# Mutating a nanobody against a RidA family protein

An aspartate on a helix of the target meets an arginine and a tyrosine of the starting nanobody, amid a surface rich in charged and polar side chains. The target is a RidA family protein from Pseudomonadota. All structures and outcomes here are computed predictions about the binding interface, and none is measured.

Target sequence: MNTRYIEPTANFHRAVVKDSLAFISGLVADDGNASVEIQTDQVLSKLERQLQVIGSGLDDVLSATIFLTDMSKKPAMNEVWRKRFTPDRLPARATIGVSDLDGPYLIEVTAIAVCKGG

Starting nanobody: QVQLVESGGGLVQAGGSLRLACIASGRTSSLSYVAWFRQAPGKEREFVAAIRLKVDIAYYGESVKGRFTISRDNAKNTVYLQMNRLKPEDTAVYFCAALLNIYKNPSKPENFDFWGQGTQVTVSS

Numbering runs sequentially along each chain and follows no antibody scheme. The aspartate is target D41, in a helical stretch that also presents E37, I38, Q42, S45, K46 and R49. Target V80, K83 and R84 are helical too, while D30, D31 and A34 lie in a loop. The nanobody's CDR2 faces D41 and the K83/R84 pair, and its CDR3 reaches from the target loop to S45 and K46.

Each round mutates the best design so far, called the reference, and is compared with it.

## 1. Y33W+R52N

The verdict on Y33W+R52N is much improved predicted binding. In CDR1, Y33 only grazes target D41, whereas the larger W33 rests against it. In CDR2, R52 forms a salt bridge with D41 and a hydrogen bond to target S45, but also holds its positive charge near target R84. The short, neutral N52 simply hydrogen-bonds to D41, and the nanobody's Y59 gains contact with target V80.

Relief of the repulsion between arginines may outweigh the lost salt bridge, and the added packing may help, but the two effects cannot be separated here. Both mutations enter the reference.

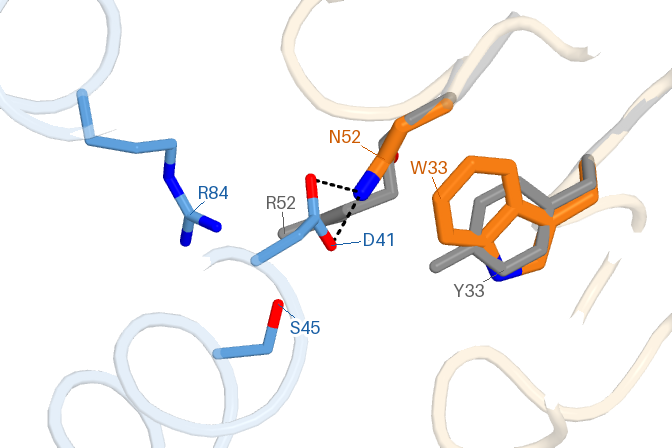
R52N and Y33W beside target D41, S45 and R84, with old side chains in gray, new ones in orange and target residues in blue. Only one of the repeated predictions is pictured each time, with dashes for its possible hydrogen bonds; the text follows the consensus of the predictions, so the two can differ.

## 2. V55Y

With V55Y, predicted binding suffers. V55 in CDR2 lies against target R84. Tyrosine keeps that contact and adds hydrogen bonds to R84 and target E48, so the contacts alone do not explain the decline. Fitting a large ring here may cost more than exposed hydrogen bonds repay, since water already satisfies such groups well. V55 stays.

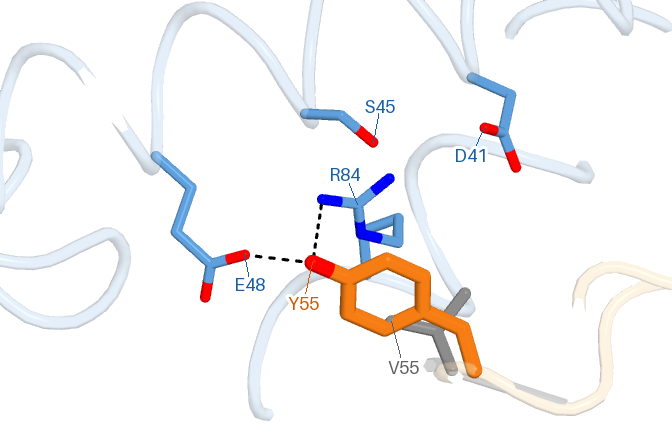
V55Y with target D41, S45, E48 and R84.

## 3. N52T+Y103R

Set against the reference, N52T+Y103R is computed to bind far worse. The variant has no reliable bound arrangement, so only the old contacts can be described. N52 hydrogen-bonds to target D41. Y103, in CDR3, lies against target S45, K46 and R49, while its backbone bonds to target Q42.

Threonine is shorter than asparagine and may not reach D41, and arginine would bring a positive charge toward two basic target residues. Either could be responsible, and neither is kept.

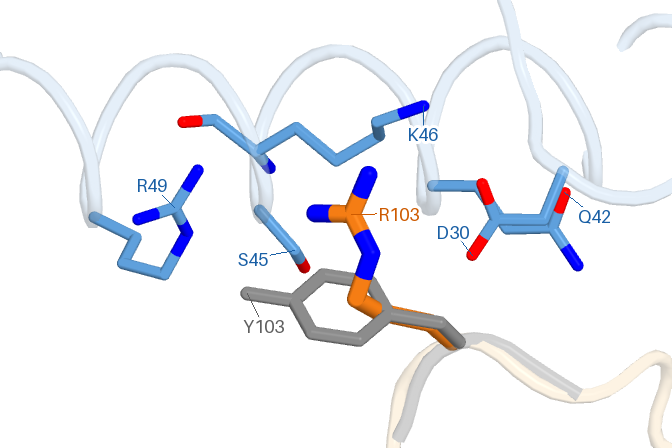
Y103R, with the variant laid onto the reference's pose, near target D30, Q42, S45, K46 and R49.

## 4. V55W+P106L

Against the target, V55W+P106L makes for a much worse predicted binder, one that cannot be placed with confidence. In the reference, V55 touches target R84 and P106 in CDR3 sits against target I38.

Tryptophan adds bulk where tyrosine has already fared poorly. Leucine could in principle suit the hydrophobic I38, but it lacks the ring by which proline restrains the backbone, so the loop may loosen. The share of each mutation is unknown, and both are dropped.

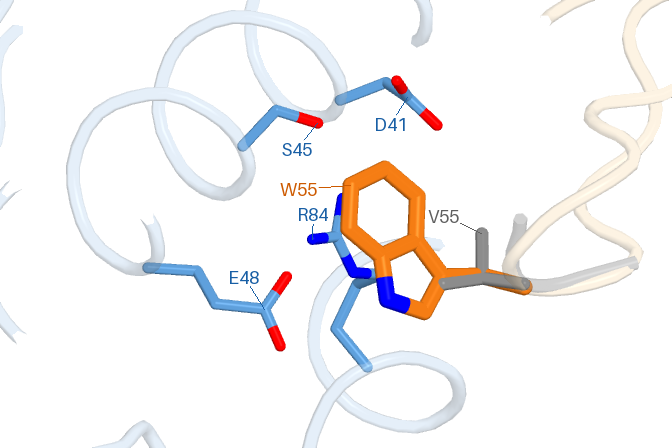
V55W, with the variant superimposed on the reference's pose, near target D41, S45, E48 and R84.

## 5. Y103K

The predicted effect of Y103K is strongly unfavorable for binding, and no dependable complex emerges. This single mutation shows that the position matters in its own right. Tyrosine offers a broad, neutral face to target S45, K46 and R49. Lysine replaces it with a flexible chain whose charge matches K46 and R49, so lost packing and repulsion are both plausible causes. The reference keeps Y103.

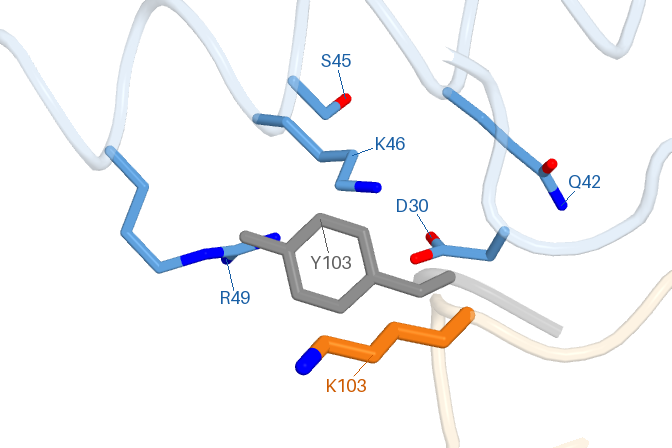
Y103K with target D30, Q42, S45, K46 and R49.

## 6. N52F+Y59D

The N52F+Y59D variant's predicted affinity is far lower than that of the reference, and its position on the target is uncertain. Both original residues hydrogen-bond to target D41, and Y59 in CDR2 also covers target E37, I38 and V80.

Phenylalanine has no side-chain donor for D41. Aspartate at 59 gives up the ring and would put a negative charge beside E37 and D41. Both changes look ill suited to this acidic patch, and the pair is discarded.

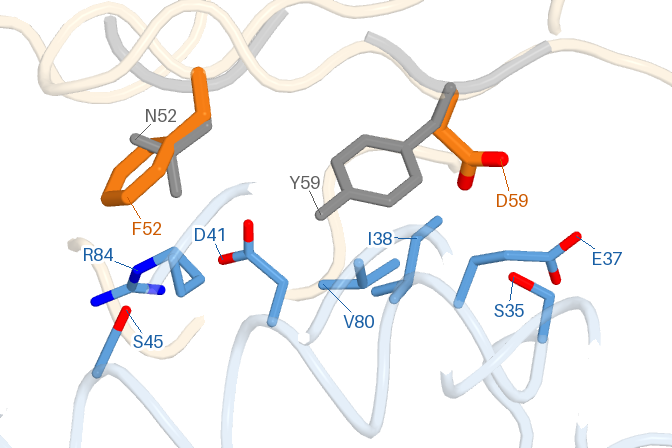
Y59D and N52F, with the variant laid onto the reference's pose, near target S35, E37, I38, D41, S45, V80 and R84.

## 7. Y103W+K104G

The verdict on Y103W+K104G is sharply reduced predicted binding, with no trustworthy model of the complex. Y103 has its ring on target S45, K46 and R49, while its CDR3 neighbor K104 makes only slight contact with target Q42.

Tryptophan remains aromatic but is larger and differently shaped. Glycine frees the backbone right next to the bond between Y103 and Q42. Because the two come together, the round does not establish whether tryptophan alone would be tolerated. Neither is retained.

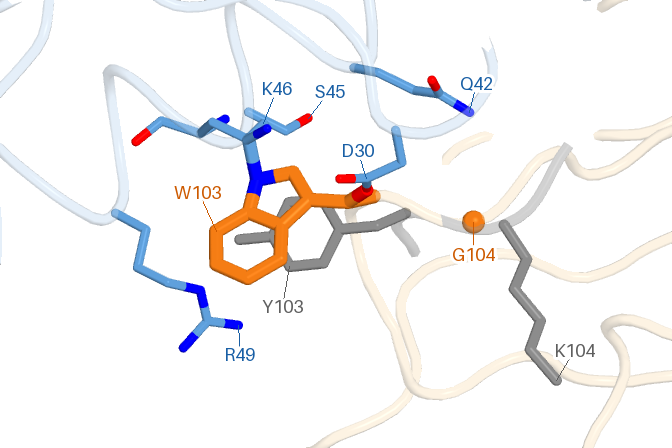
Y103W and K104G with target D30, Q42, S45, K46 and R49.

## 8. I102E

With I102E, predicted binding suffers heavily, and the nanobody no longer takes up a convincing position. I102 in CDR3 just brushes target S45, too small a contact to explain such a loss. The hydrophobic side chain may help shape the loop, or a carboxylate may be costly to bring against a helix that already carries target D41. I102 remains.

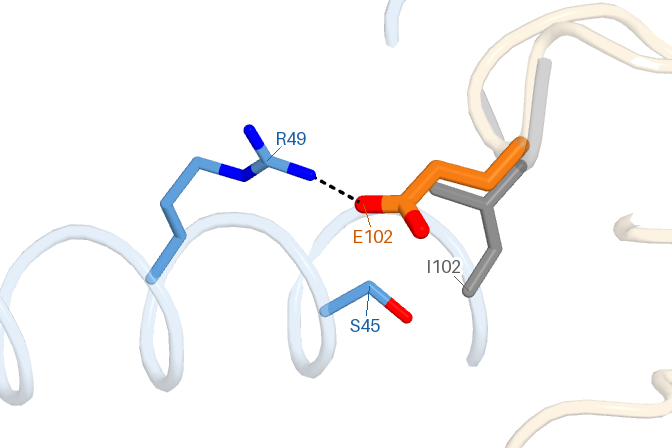
I102E with target S45 and R49.

## 9. N52K+P106M

Compared with the reference, N52K+P106M is computed to bind far worse and yields no reliable complex. It replaces the residues that hydrogen-bond to target D41 and rest on target I38, respectively.

Lysine could pair with D41, but it would return a long, positive side chain to the vicinity of target R84, as in the starting design. Methionine is hydrophobic but cannot stiffen CDR3 as proline does. These explanations remain untested individually, and the reference stands.

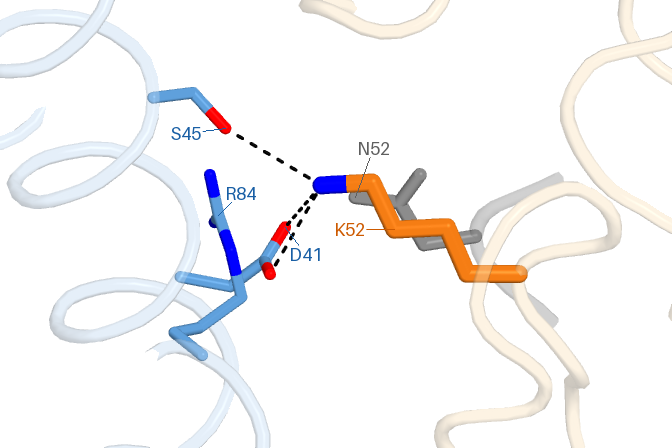
N52K with target D41, S45 and R84.

## 10. N52D+Y59P

Against the target, N52D+Y59P makes for a far poorer predicted binder, whose placement is unresolved. Aspartate has nearly the shape of asparagine, but turns a hydrogen-bond donor for target D41 into a like charge. Proline removes the ring that spans target E37, I38, D41 and V80, and may distort the nanobody's backbone as well. Either change could suffice, and both are set aside.

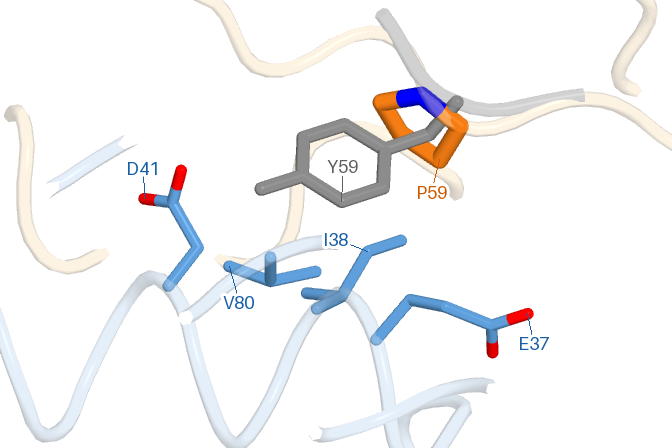
Y59P, with the variant superimposed on the reference's pose, near target E37, I38, D41 and V80.

## 11. I102L

The predicted effect of I102L is favorable for binding. Where isoleucine only brushes target S45, leucine packs against it. The two have the same size and similar hydrophobicity, but leucine branches one carbon farther from the backbone, which probably lets it fit the helix surface more closely. Together with I102E, this suggests that the position wants a nonpolar side chain of the proper shape. L102 joins the reference.

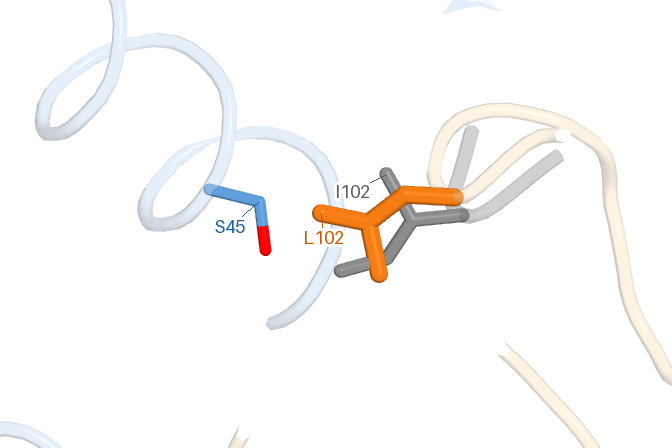
I102L with target S45.

## 12. W33Y+Y59F

The W33Y+Y59F variant's predicted affinity is higher than that of the reference. Position 33 returns to tyrosine, exchanging packing on target D41 for a hydrogen bond to target Q42. F59 still covers target E37, I38 and D41, but loses the hydrogen bond to D41 and the contact with target V80.

The CDR3 contacts shift too. The backbone of L102 now bonds to Q42, while Y103 gives up its own backbone bond to Q42 and its contact with target R49. The gain may come from a better fit around Q42, though neither mutation can claim it alone. The hydroxyl at 59 appears dispensable in this setting, as does tryptophan at 33. Both mutations are carried forward.

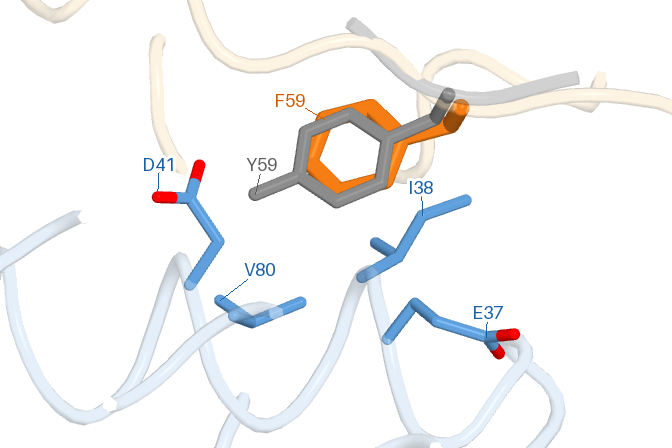
Y59F with target E37, I38, D41 and V80.

## 13. Y33S+F59L

The verdict on Y33S+F59L is greatly reduced predicted binding, without a credible bound structure. Serine keeps a hydroxyl but is probably too short to reach target Q42 as Y33 does. Leucine stays hydrophobic but offers less flat surface than F59 to target E37, I38 and D41. Two rings are removed at once, so this round alone cannot assign the loss. The reference is unchanged.

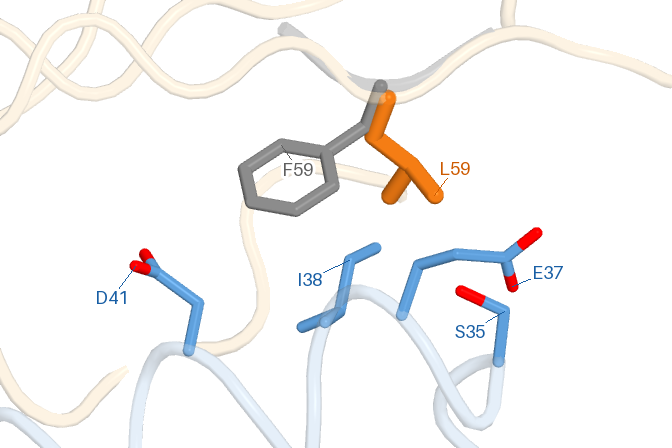
F59L, with the variant laid onto the reference's pose, near target S35, E37, I38 and D41.

## 14. N52S+K104A

With N52S+K104A, predicted binding falls steeply and the complex is poorly defined. N52 hydrogen-bonds to target D41, and in the current reference the backbone of K104 bonds to target Q42.

Serine may fall short of D41. Alanine can in principle make the same backbone bond as lysine, so any harm from it would probably be indirect, through the conformation of the loop. Neither mutation is adopted.

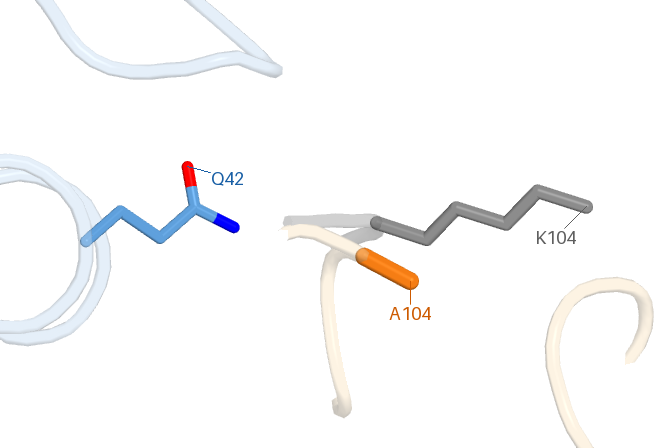
K104A with target Q42.

## 15. F59L

On its own, F59L is computed to bind far worse than the reference, again with no dependable placement. This mutation is therefore enough to produce a loss like that of round 13, which leaves the effect of Y33S unknown. Tyrosine and phenylalanine both lie across target E37, I38 and D41, so the position seems to need a flat aromatic ring, beyond mere hydrophobicity. F59 stays.

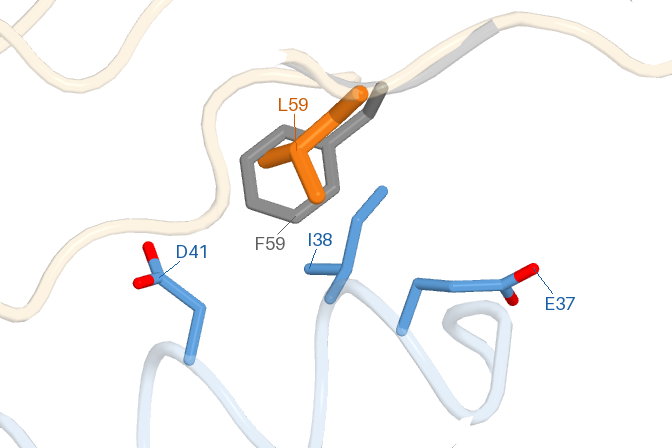
F59L with target E37, I38 and D41.

## 16. Y103E

Against the target, Y103E makes for a much weaker predicted binder. Y103 rests on target S45 and K46. Glutamate keeps the K46 contact and forms a salt bridge with target R49, but leaves S45 and comes near the like charge of target D30. Meanwhile the nanobody's Y33 switches its hydrogen bond from target Q42 to D41, and L102 loses its backbone bond to Q42.

The new salt bridge apparently cannot pay for these changes. Since lysine also fares badly here, this patch of mixed charges seems to prefer a neutral ring to either sign. Y103 is retained.

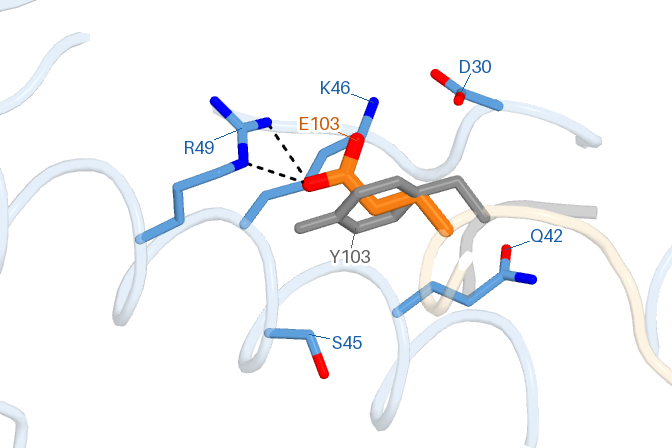
Y103E with target D30, Q42, S45, K46 and R49.

## 17. Y103L+S107F

The predicted effect of Y103L+S107F is highly unfavorable for binding, and the variant cannot be positioned reliably. Leucine avoids a charge at 103 but still removes the ring from target S45 and K46. S107 in CDR3 only skims target I38, and although phenylalanine might suit that hydrophobic residue, it could also crowd the neighboring P106. The causes are not separated, and both mutations are dropped.

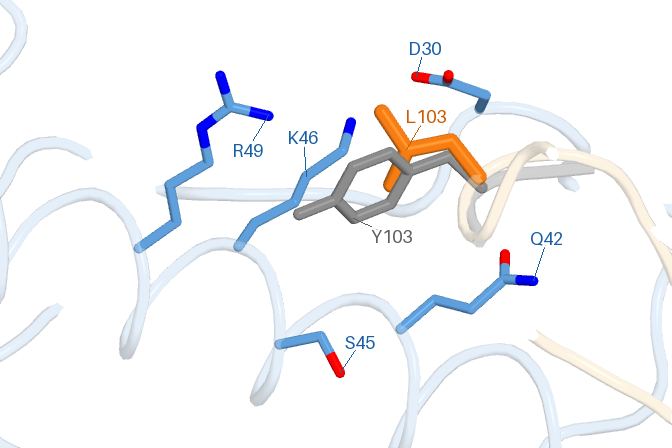
Y103L, with the variant superimposed on the reference's pose, near target D30, Q42, S45, K46 and R49.

## 18. Y103S+N105M

The Y103S+N105M variant's predicted affinity is much lower than that of the reference, with no convincing complex. Serine leaves little side chain to cover target S45 and K46. N105 in CDR3 hydrogen-bonds to target D31 and nestles against D31 and A34, whereas methionine has no polar donor to offer. Either loss may weaken the hold of CDR3, and neither mutation is kept.

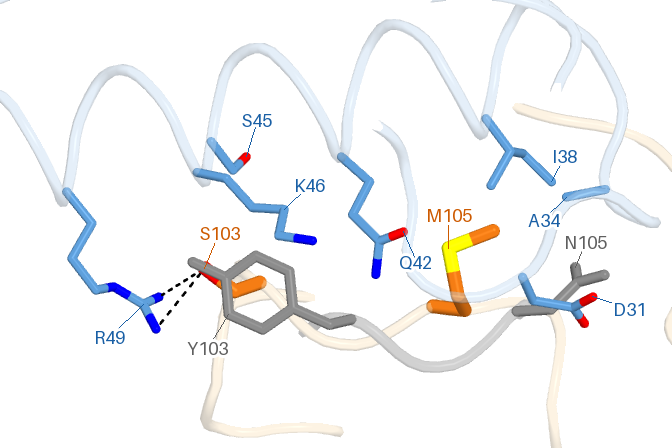
N105M and Y103S with target D31, A34, I38, Q42, S45, K46 and R49.

## The final design

The best design is the reference established in round 12. It differs from the start by R52N+Y59F+I102L, with position 33 back at tyrosine. Its predicted binding is far better than that of the starting nanobody, and its interface is modelled with confidence.

Final nanobody: QVQLVESGGGLVQAGGSLRLACIASGRTSSLSYVAWFRQAPGKEREFVAAINLKVDIAFYGESVKGRFTISRDNAKNTVYLQMNRLKPEDTAVYFCAALLNLYKNPSKPENFDFWGQGTQVTVSS

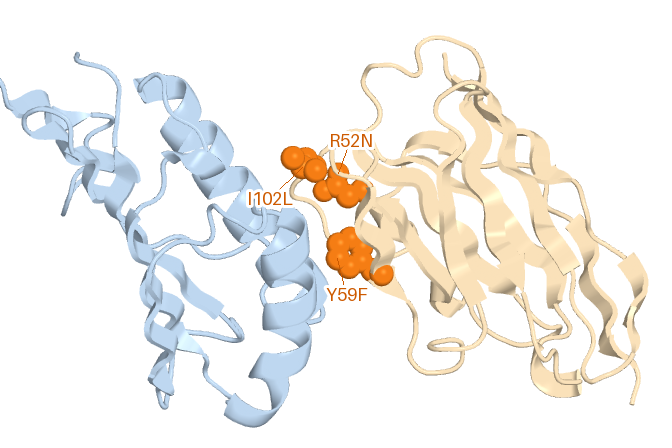
The whole final complex, with the target in pale blue, the nanobody in pale orange and the side chains that differ from the start as orange spheres.

## What this target wants

The predictions favor neutral side chains fitted closely to the target helix that runs from E37 to K46. The clearest preferences, each supported by single mutations, are an aromatic ring at nanobody position 59 over target E37, I38 and D41, tyrosine at 103 over target S45 and K46, and leucine at 102. Asparagine at 52 is the favored partner for target D41, although every alternative there comes with a second mutation. Target Q42 takes hydrogen bonds from the nanobody's Y33 and from the backbone of L102 and K104.

Around this center, the nanobody's V55 and I57 lie against target R84, with I57 also touching K83, and P106 rests on target I38. N105 hydrogen-bonds to target D31. Salt bridges join nanobody K108 to target D31 and framework K65 to target E37, though these lysines are untested.

The predictions disfavor leucine at 59, a charge of either sign at 103, glutamate at 102 and a bulky ring at 55. Replacing K104, N105, P106 or S107 also warrants caution, on the weaker evidence of paired mutations. On this surface, an added hydrogen bond or salt bridge does not by itself improve predicted binding, and the fit of the side chain appears to count for more.